Side-chain changes in a nanobody directed at a cupin domain

A surface rich in carboxylates poses a chemical problem: a binder must cover its nonpolar patches without stripping water from charged groups and leaving them unpartnered. The target here, an (S)-ureidoglycine aminohydrolase cupin domain-containing protein, presents such a surface, built mostly of strands that mix acidic, aliphatic and aromatic side chains. The binder is a 122-residue nanobody.

Target sequence: MSGEQAGGQADALRLVAGALTDAPGLALEHEPVAADQVVAGAPTTGYLALDESDAGEIGVWEMSVGAMRDVEVDEVFVVLAGDATVEFESPALAPIELRPGSVVRLEAGMQTVWTVREALRKVFISR

Starting nanobody: QVQLVETGGGLVQPGGSLRLSCTASGILFSWFSMYWVRQAPGKGLEWLSGINGNGGSTSYARSVKGRFTISRDNAKNTLYLQMNSLQPDDTAVYFCVKVTISSHHRLVEYYWGQGTQVTVSS

Backbone model:
Amino acid sequence: MSGEQAGGQADALRLVAGALTDAPGLALEHEPVAADQVVAGAPTTGYLALDESDAGEIGVWEMSVGAMRDVEVDEVFVVLAGDATVEFESPALAPIELRPGSVVRLEAGMQTVWTVREALRKVFISR
Amino acid sequence: QVQLVETGGGLVQPGGSLRLSCTASGILFSWFSMYWVRQAPGKGLEWLSGINGNGGSTSYARSVKGRFTISRDNAKNTLYLQMNSLQPDDTAVYFCVKVTISSHHRLVEYYWGQGTQVTVSS
Repeated sequence: MSGEQAGGQADALRLVAGALTDAPGLALEHEPVAADQVVAGAPTTGYLALDESDAGEIGVWEMSVGAMRDVEVDEVFVVLAGDATVEFESPALAPIELRPGSVVRLEAGMQTVWTVREALRKVFISR
Repeated sequence: QVQLVETGGGLVQPGGSLRLSCTASGILFSWFSMYWVRQAPGKGLEWLSGINGNGGSTSYARSVKGRFTISRDNAKNTLYLQMNSLQPDDTAVYFCVKVTISSHHRLVEYYWGQGTQVTVSS
């Protein structure tokens, strides 16, 4: 079996059936928002994938206080913590106010502005 | 719906000039970095030039630097490529490409126009 040394990540990242993941308690490494996406302050984002398959991705995302513009992918998310407004610049839609327990669907290509007043953490499911 | 439509291609003699245009719709154009990419017959893709959303930063492949100029007019949702001193090796299909960065997925996505043919021949 010598020659099977090509692959790096052979195993899919999957949540374990029947096991609990404490999404609010996960440590996320943050990166600064790119300068051309910053609208206000010095926001950072954190990202951690929990489950990746051909069917899509489940993960945790977090944004610190500040404002940024972003382009969305298809996903549904549930807010775990924080306080934020999402404005929709394209397509033009009414802004939404996020709080713990909010459930939101985003479509790929939406152009949004996120204004975070208290660090926002969400669990997302993207396809 | 996002659409990118390239125009301005055609037949030109060596040493000639052409100006390509790419008109965008369905997006807030100024939010996106844009690129010109070409594919010569039987060759792979060649990234030629890029420009950021506000037009303040540009880049060029060595093969076209000094001959091609990228620009954009955000009021008209239009990207341009001015091509001077054209040579037979510049014959290719030229594509306008929009780059989308989604910060929460560390994802970079490319959206391509249909392409416009440029032929440099005597």

All structures and binding effects are computed rather than measured, and they may be mistaken. Residues are numbered sequentially along each chain, without an antibody numbering scheme. Each candidate is made from, and compared with, the incumbent, meaning the best design up to that point.

(1) The first candidate carries S102Y in CDR3. The starting nanobody cannot be placed reliably on the target, so the serine has no assignable contacts. Applied to this binder, S102Y yields a tighter predicted binder and gives the new incumbent. The tyrosine lies against target V71, E72 and V73, where its ring probably covers nonpolar surface that serine is too small to reach.

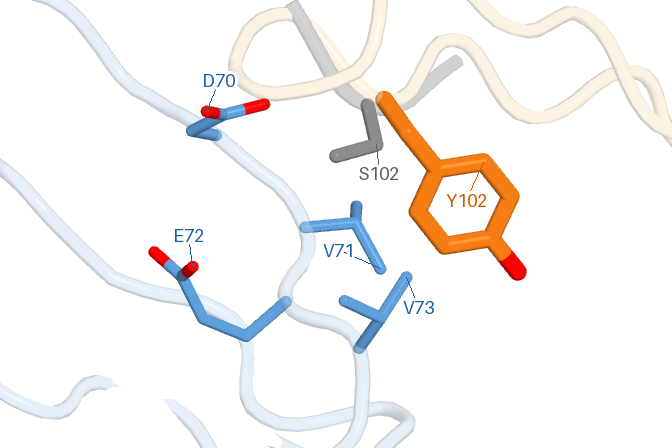
S102Y beside target D70, V71, E72 and V73, with the old side chain in gray, the new one in orange and target residues in blue. Only one of the repeated predictions is pictured each time, with dashes for its possible hydrogen bonds; only those that persist from model to model count as bonds in the text.

(2) Y102W enlarges the ring that rests on target V71, E72 and V73. There is reason to expect that this makes binding much weaker, and Y102 stays. The model no longer settles on a binding orientation. Aromatic character alone is apparently insufficient, and the broader indole may fit this patch poorly.

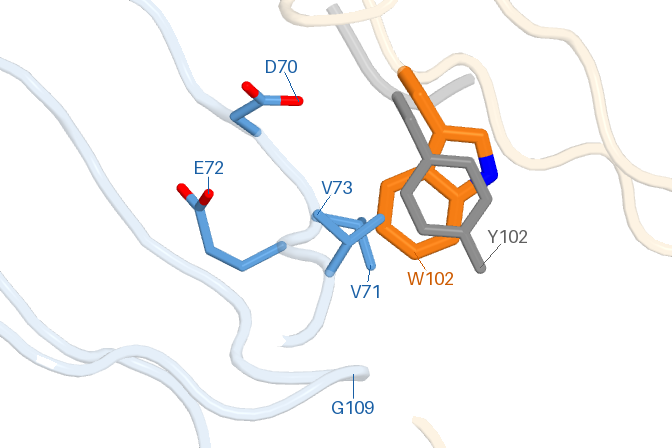
Y102W with target D70, V71, E72, V73 and G109.

(3) Y102V/H104F shortens the same tyrosine and replaces a CDR3 histidine that touches target W61 and W114 and hydrogen-bonds to target D70. The double mutant looks like a large step backward in the prediction and is set aside. No dependable complex emerges. Lost ring contact at one position or lost hydrogen bonding at the other could be responsible, and this candidate cannot separate them.

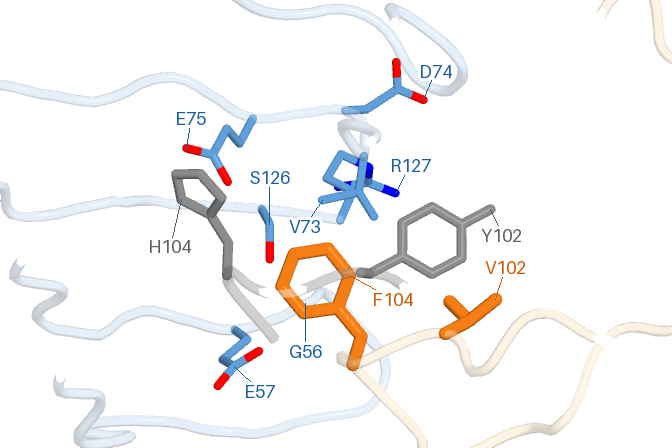
Y102V/H104F laid onto the earlier design's pose, with target residues including E57, V73, D74, E75 and S126.

(4) L28T/I101P alters two loops. In CDR1, L28 contacts target E89, S90 and Q111, with a backbone hydrogen bond to the last; in CDR3, I101 rests against target Q37. The pair appears strongly detrimental to predicted binding, and neither change is kept. The nanobody's placement becomes uncertain. Threonine offers less nonpolar surface and proline restricts the backbone, so either might unsettle its loop.

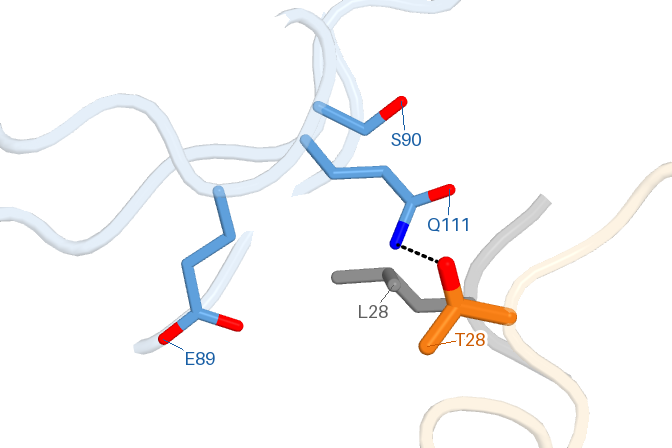
L28T near target E89, S90 and Q111.

(5) R106T removes a CDR3 arginine that lies against target E31 and Y47, forms a salt bridge with that glutamate and hydrogen-bonds to the backbone of target T45. The change yields a far looser binder in the model, so the incumbent stands. No trustworthy arrangement of the two proteins remains. A short, neutral threonine presumably cannot replace the reach and charge of arginine.

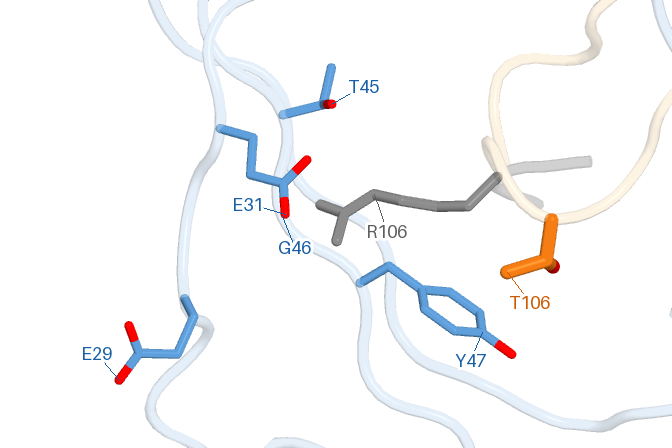
R106T with target E29, E31, T45, G46 and Y47.

(6) W31S/S103T again alters both loops. Binder W31 spreads over target R69, E89, Q111, T112 and V113. Binder S103 touches target M68 and hydrogen-bonds to target Q37 and D70, engaging the aspartate through a backbone bond as well. Binding is expected to be much weaker, and the candidate is dropped. Its contacts cannot be assigned. Loss of the broad tryptophan surface is a plausible cause, although the threonine may also contribute.

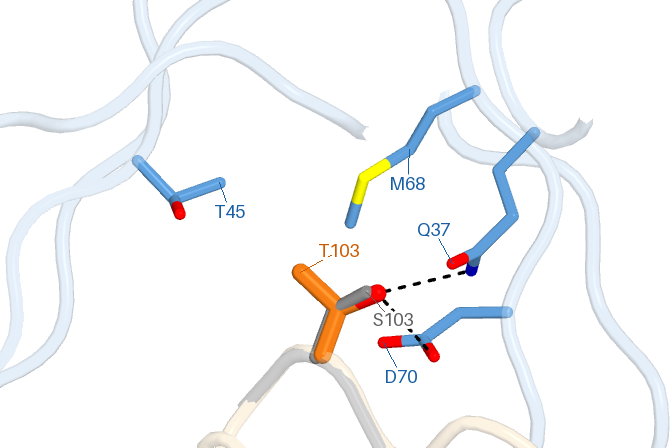
S103T among target Q37, T45, M68 and D70.

(7) S103I replaces the same serine, whose hydroxyl bonds to target Q37 and D70, with a branched hydrocarbon. The mutant looks like an improvement in predicted binding and becomes the incumbent. Isoleucine contacts target V33, Q37, T45, M68 and D70, and the backbone hydrogen bond to the aspartate survives. Filling this partly nonpolar recess seems to be worth more than the hydroxyl's bonds, which water can also supply.

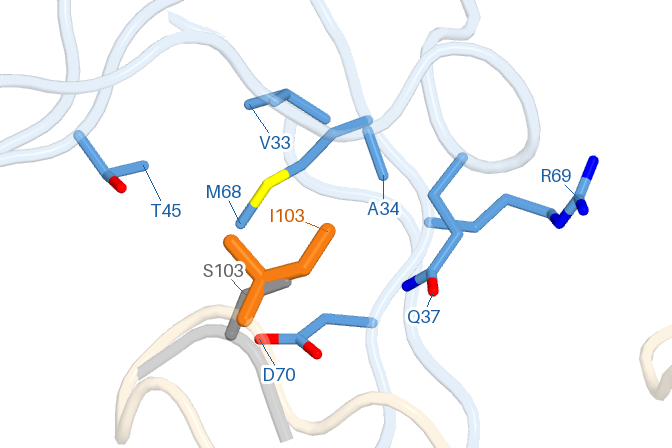
S103I with target residues including V33, Q37, T45, M68 and D70.

(8) F32Y adds a hydroxyl to a CDR1 ring that sits against target V71 and Q111. The change appears detrimental to computed binding, and F32 is retained. Tyrosine keeps both neighbors and gains a hydrogen bond to target Q111, so the contacts do not explain the decline. One possibility is that the bond fails to repay the cost of taking the hydroxyl out of water.

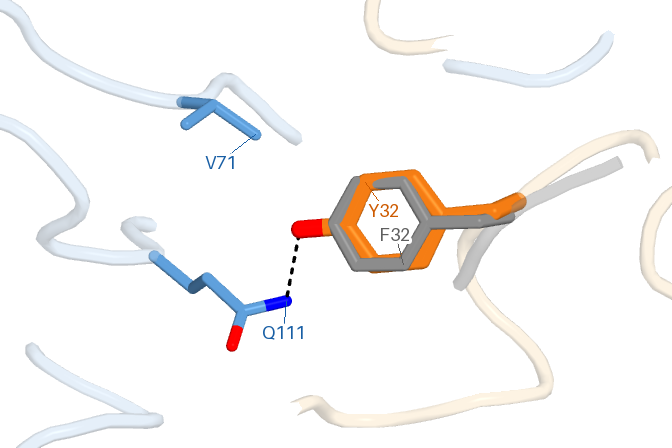
F32Y beside target V71 and Q111.

(9) H104W/R106N changes two CDR3 residues. In the incumbent, H104 lies against target W61, D70 and W114 and hydrogen-bonds to target D70 and K122. Binder R106 pairs with target E31, touches target Y47 and bonds to the target backbone at E29 and T45. Together the changes yield a looser predicted binder and are not adopted. The tryptophan makes broad contact, extending to target E62, M63, M68 and L120, but the histidine's side-chain hydrogen bonds are gone. The asparagine touches only target W61. Added surface apparently does not offset the polar interactions lost across the two positions.

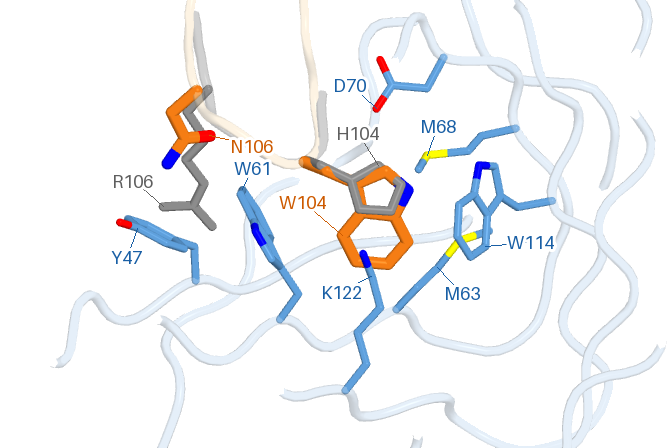
H104W/R106N with target Y47, W61, M63, M68, D70, W114 and K122.

(10) I103Y puts an aromatic ring where isoleucine meets target V33, Q37, T45, M68 and D70. There is reason to expect much weaker binding, and I103 stays. The tyrosine keeps most of those neighbors and hydrogen-bonds to the backbone of target A34, while backbone bonds link it to target W61 and D70. These contacts give no clear reason for so large a loss, though a long, flat ring may suit the recess less well than a compact side chain.

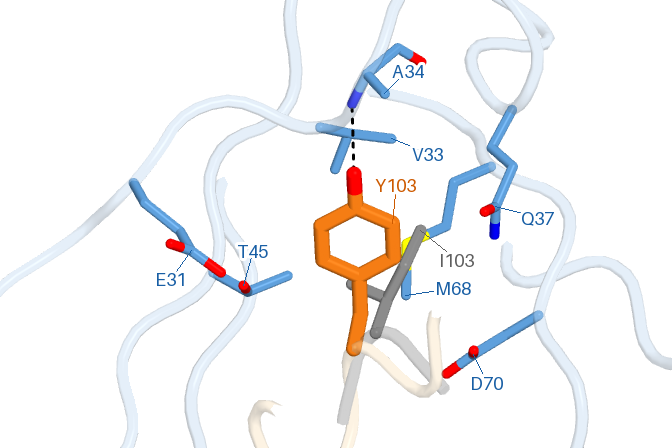
I103Y with target residues including V33, A34, Q37, M68 and D70.

(11) W31Y/H104Q replaces the tryptophan now resting on target R69, E89, Q111 and T112, along with the histidine that bonds to target D70 and K122 beside target W61 and W114. In the model this mutant looks like an improvement, and it becomes the incumbent. Binder Y31 contacts target R69, D70, E89 and Q111, and hydrogen-bonds to target E89 and the backbone of target T112. Binder Q104 stays against both target tryptophans, preserves the histidine's hydrogen-bond partners and adds target E72. A hydroxyl and an amide can each donate and accept hydrogen bonds, which probably suits these charged surroundings, but neither change can be credited alone.

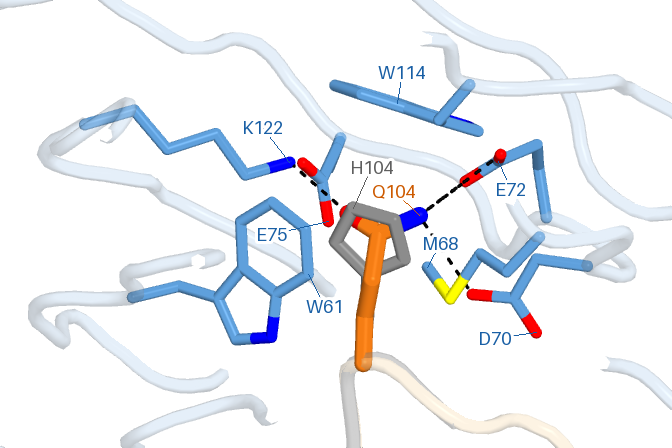
H104Q with target residues including W61, D70, E72, W114 and K122.

(12) R106G deletes the side chain that engages target E31, Y47 and the backbone of T45. The change appears detrimental to predicted binding and is not carried forward. Glycine makes no persistent contact with the target, which supports a role for the arginine's salt bridge and packing. The penalty is milder than that of R106T, perhaps because this incumbent is better anchored elsewhere.

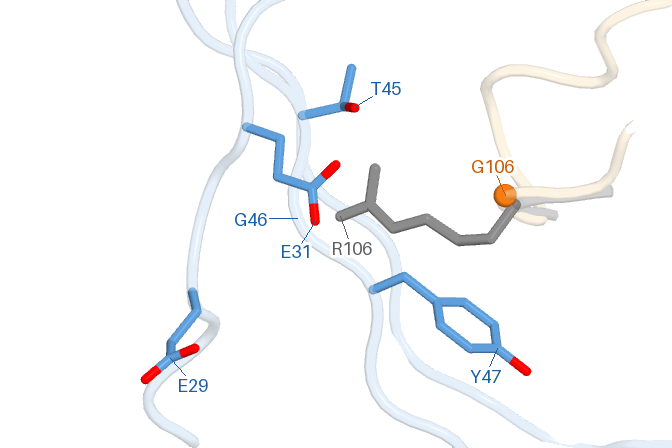
R106G with target E29, E31, T45, G46 and Y47.

(13) Q104Y substitutes a phenol for the amide that bonds to target D70, E72 and K122. It yields a far looser binder by computation, and Q104 remains. No binding geometry can be assigned with confidence. Bulk alone is an incomplete explanation, since the candidate with tryptophan here keeps a defined complex. More likely, tyrosine cannot present its polar group where these charged partners need it.

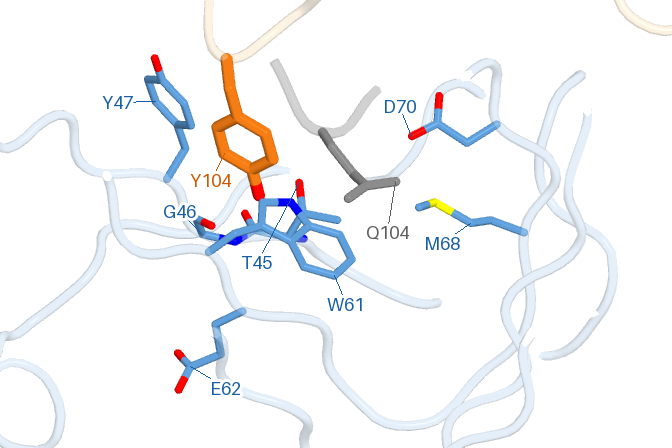
Q104Y laid onto the earlier design's pose, with target residues including Y47, W61, M68 and D70.

(14) Y31D/F32L removes adjacent CDR1 rings. Binder Y31 contacts target R69, D70, E89 and Q111 and bonds to target E89 and T112, while binder F32 leans on target V71 and Q111. The pair is expected to make binding much weaker, and the incumbent is unchanged. The modelled complex loses its definition, possibly through reduced aromatic surface, added negative charge or both.

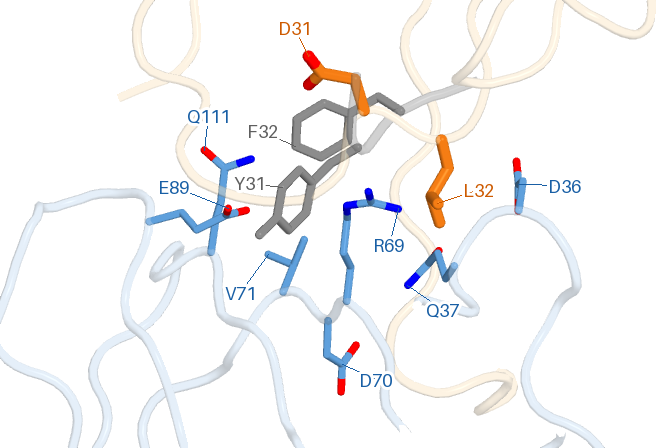
Y31D/F32L laid onto the earlier design's pose, with target residues including R69, D70, V71, E89 and Q111.

(15) Y31D alone replaces the tyrosine that bonds to target E89 and the backbone of target T112, leaving binder F32 in place. The mutant looks like a large step backward for predicted binding and is discarded. Again no reliable placement is found, so the aspartate is sufficient for that loss without F32L. It removes the ring and probably brings a carboxylate close to target D70 and E89, which would repel it.

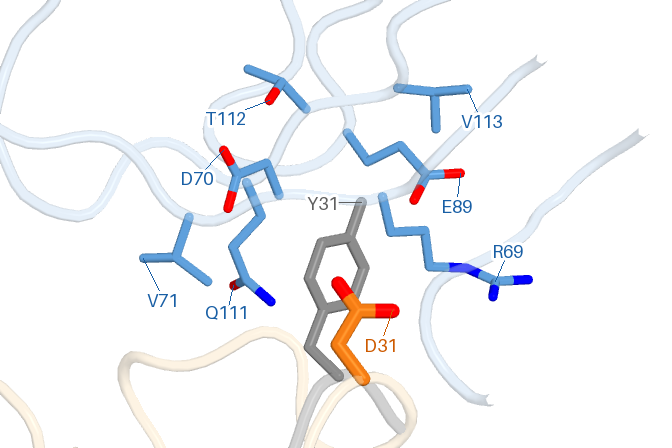
Y31D laid onto the earlier design's pose, with target residues including R69, D70, E89 and T112.

(16) I103L/R106Y alters the isoleucine that now touches target V33, Q37, M68 and D70, and the arginine that engages target E31, Y47 and T45. The combination appears strongly detrimental to modelled binding and is not kept. Leucine retains the isoleucine's contacts except target V33. The new tyrosine rests on target Y47 and hydrogen-bonds to target T45 but forms no salt bridge; elsewhere, binder Y31 gains contact with target V71. The missing charge pair and a poorer fit at position 103 are both plausible causes.

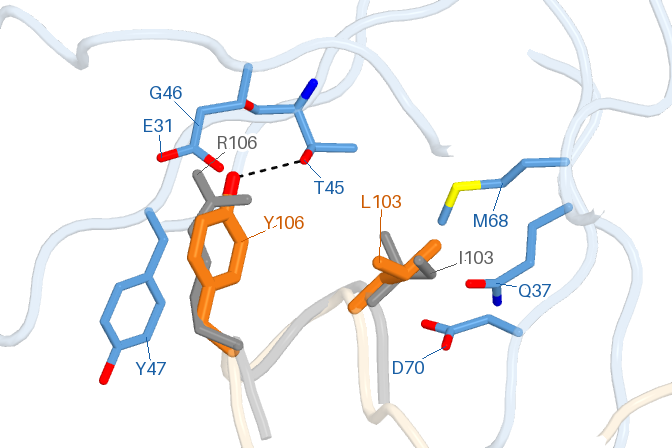
I103L/R106Y with target residues including E31, Q37, T45, Y47, M68 and D70.

The best design overall is candidate 11, which carries W31Y/S102Y/S103I/H104Q relative to the start. It is predicted to bind far better than the starting nanobody, although confidence in its modelled interface is only moderate.

Final nanobody: QVQLVETGGGLVQPGGSLRLSCTASGILFSYFSMYWVRQAPGKGLEWLSGINGNGGSTSYARSVKGRFTISRDNAKNTLYLQMNSLQPDDTAVYFCVKVTIYIQHRLVEYYWGQGTQVTVSS

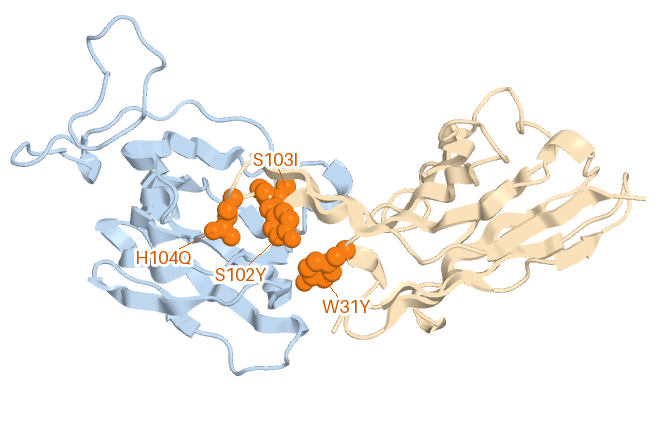
The whole final complex, with the target in pale blue, the binder in pale orange and the side chains that differ from the start as orange spheres.

The predictions favor a binder whose CDR3 combines fitted nonpolar contact with partners for the target's charges. They prefer tyrosine at binder position 102, over target V71 to V73, and isoleucine at 103, against target V33 and M68. At 104 they favor a polar side chain able to bond to target D70 and K122, with glutamine also reaching target E72. At 106 they favor arginine, which has the length and charge to pair with target E31. Binder T100, on target V71, and H105, which touches target V73 and F124 and bonds to target E75, also lie in the interface but are untested.

In CDR1, the predictions favor an aromatic residue at 31 and phenylalanine at 32, with L28 alongside; the advantage of Y31 is seen only together with Q104. They disfavor aspartate at 31, tyrosine at 32 or 103, tryptophan at 102 and removal of the arginine at 106. Large aromatic residues at 104 also look unpromising, although only tyrosine is tested alone. Against this target, a side chain's shape and charge appear to be better guides to predicted binding than the mere addition of surface or a hydrogen bond.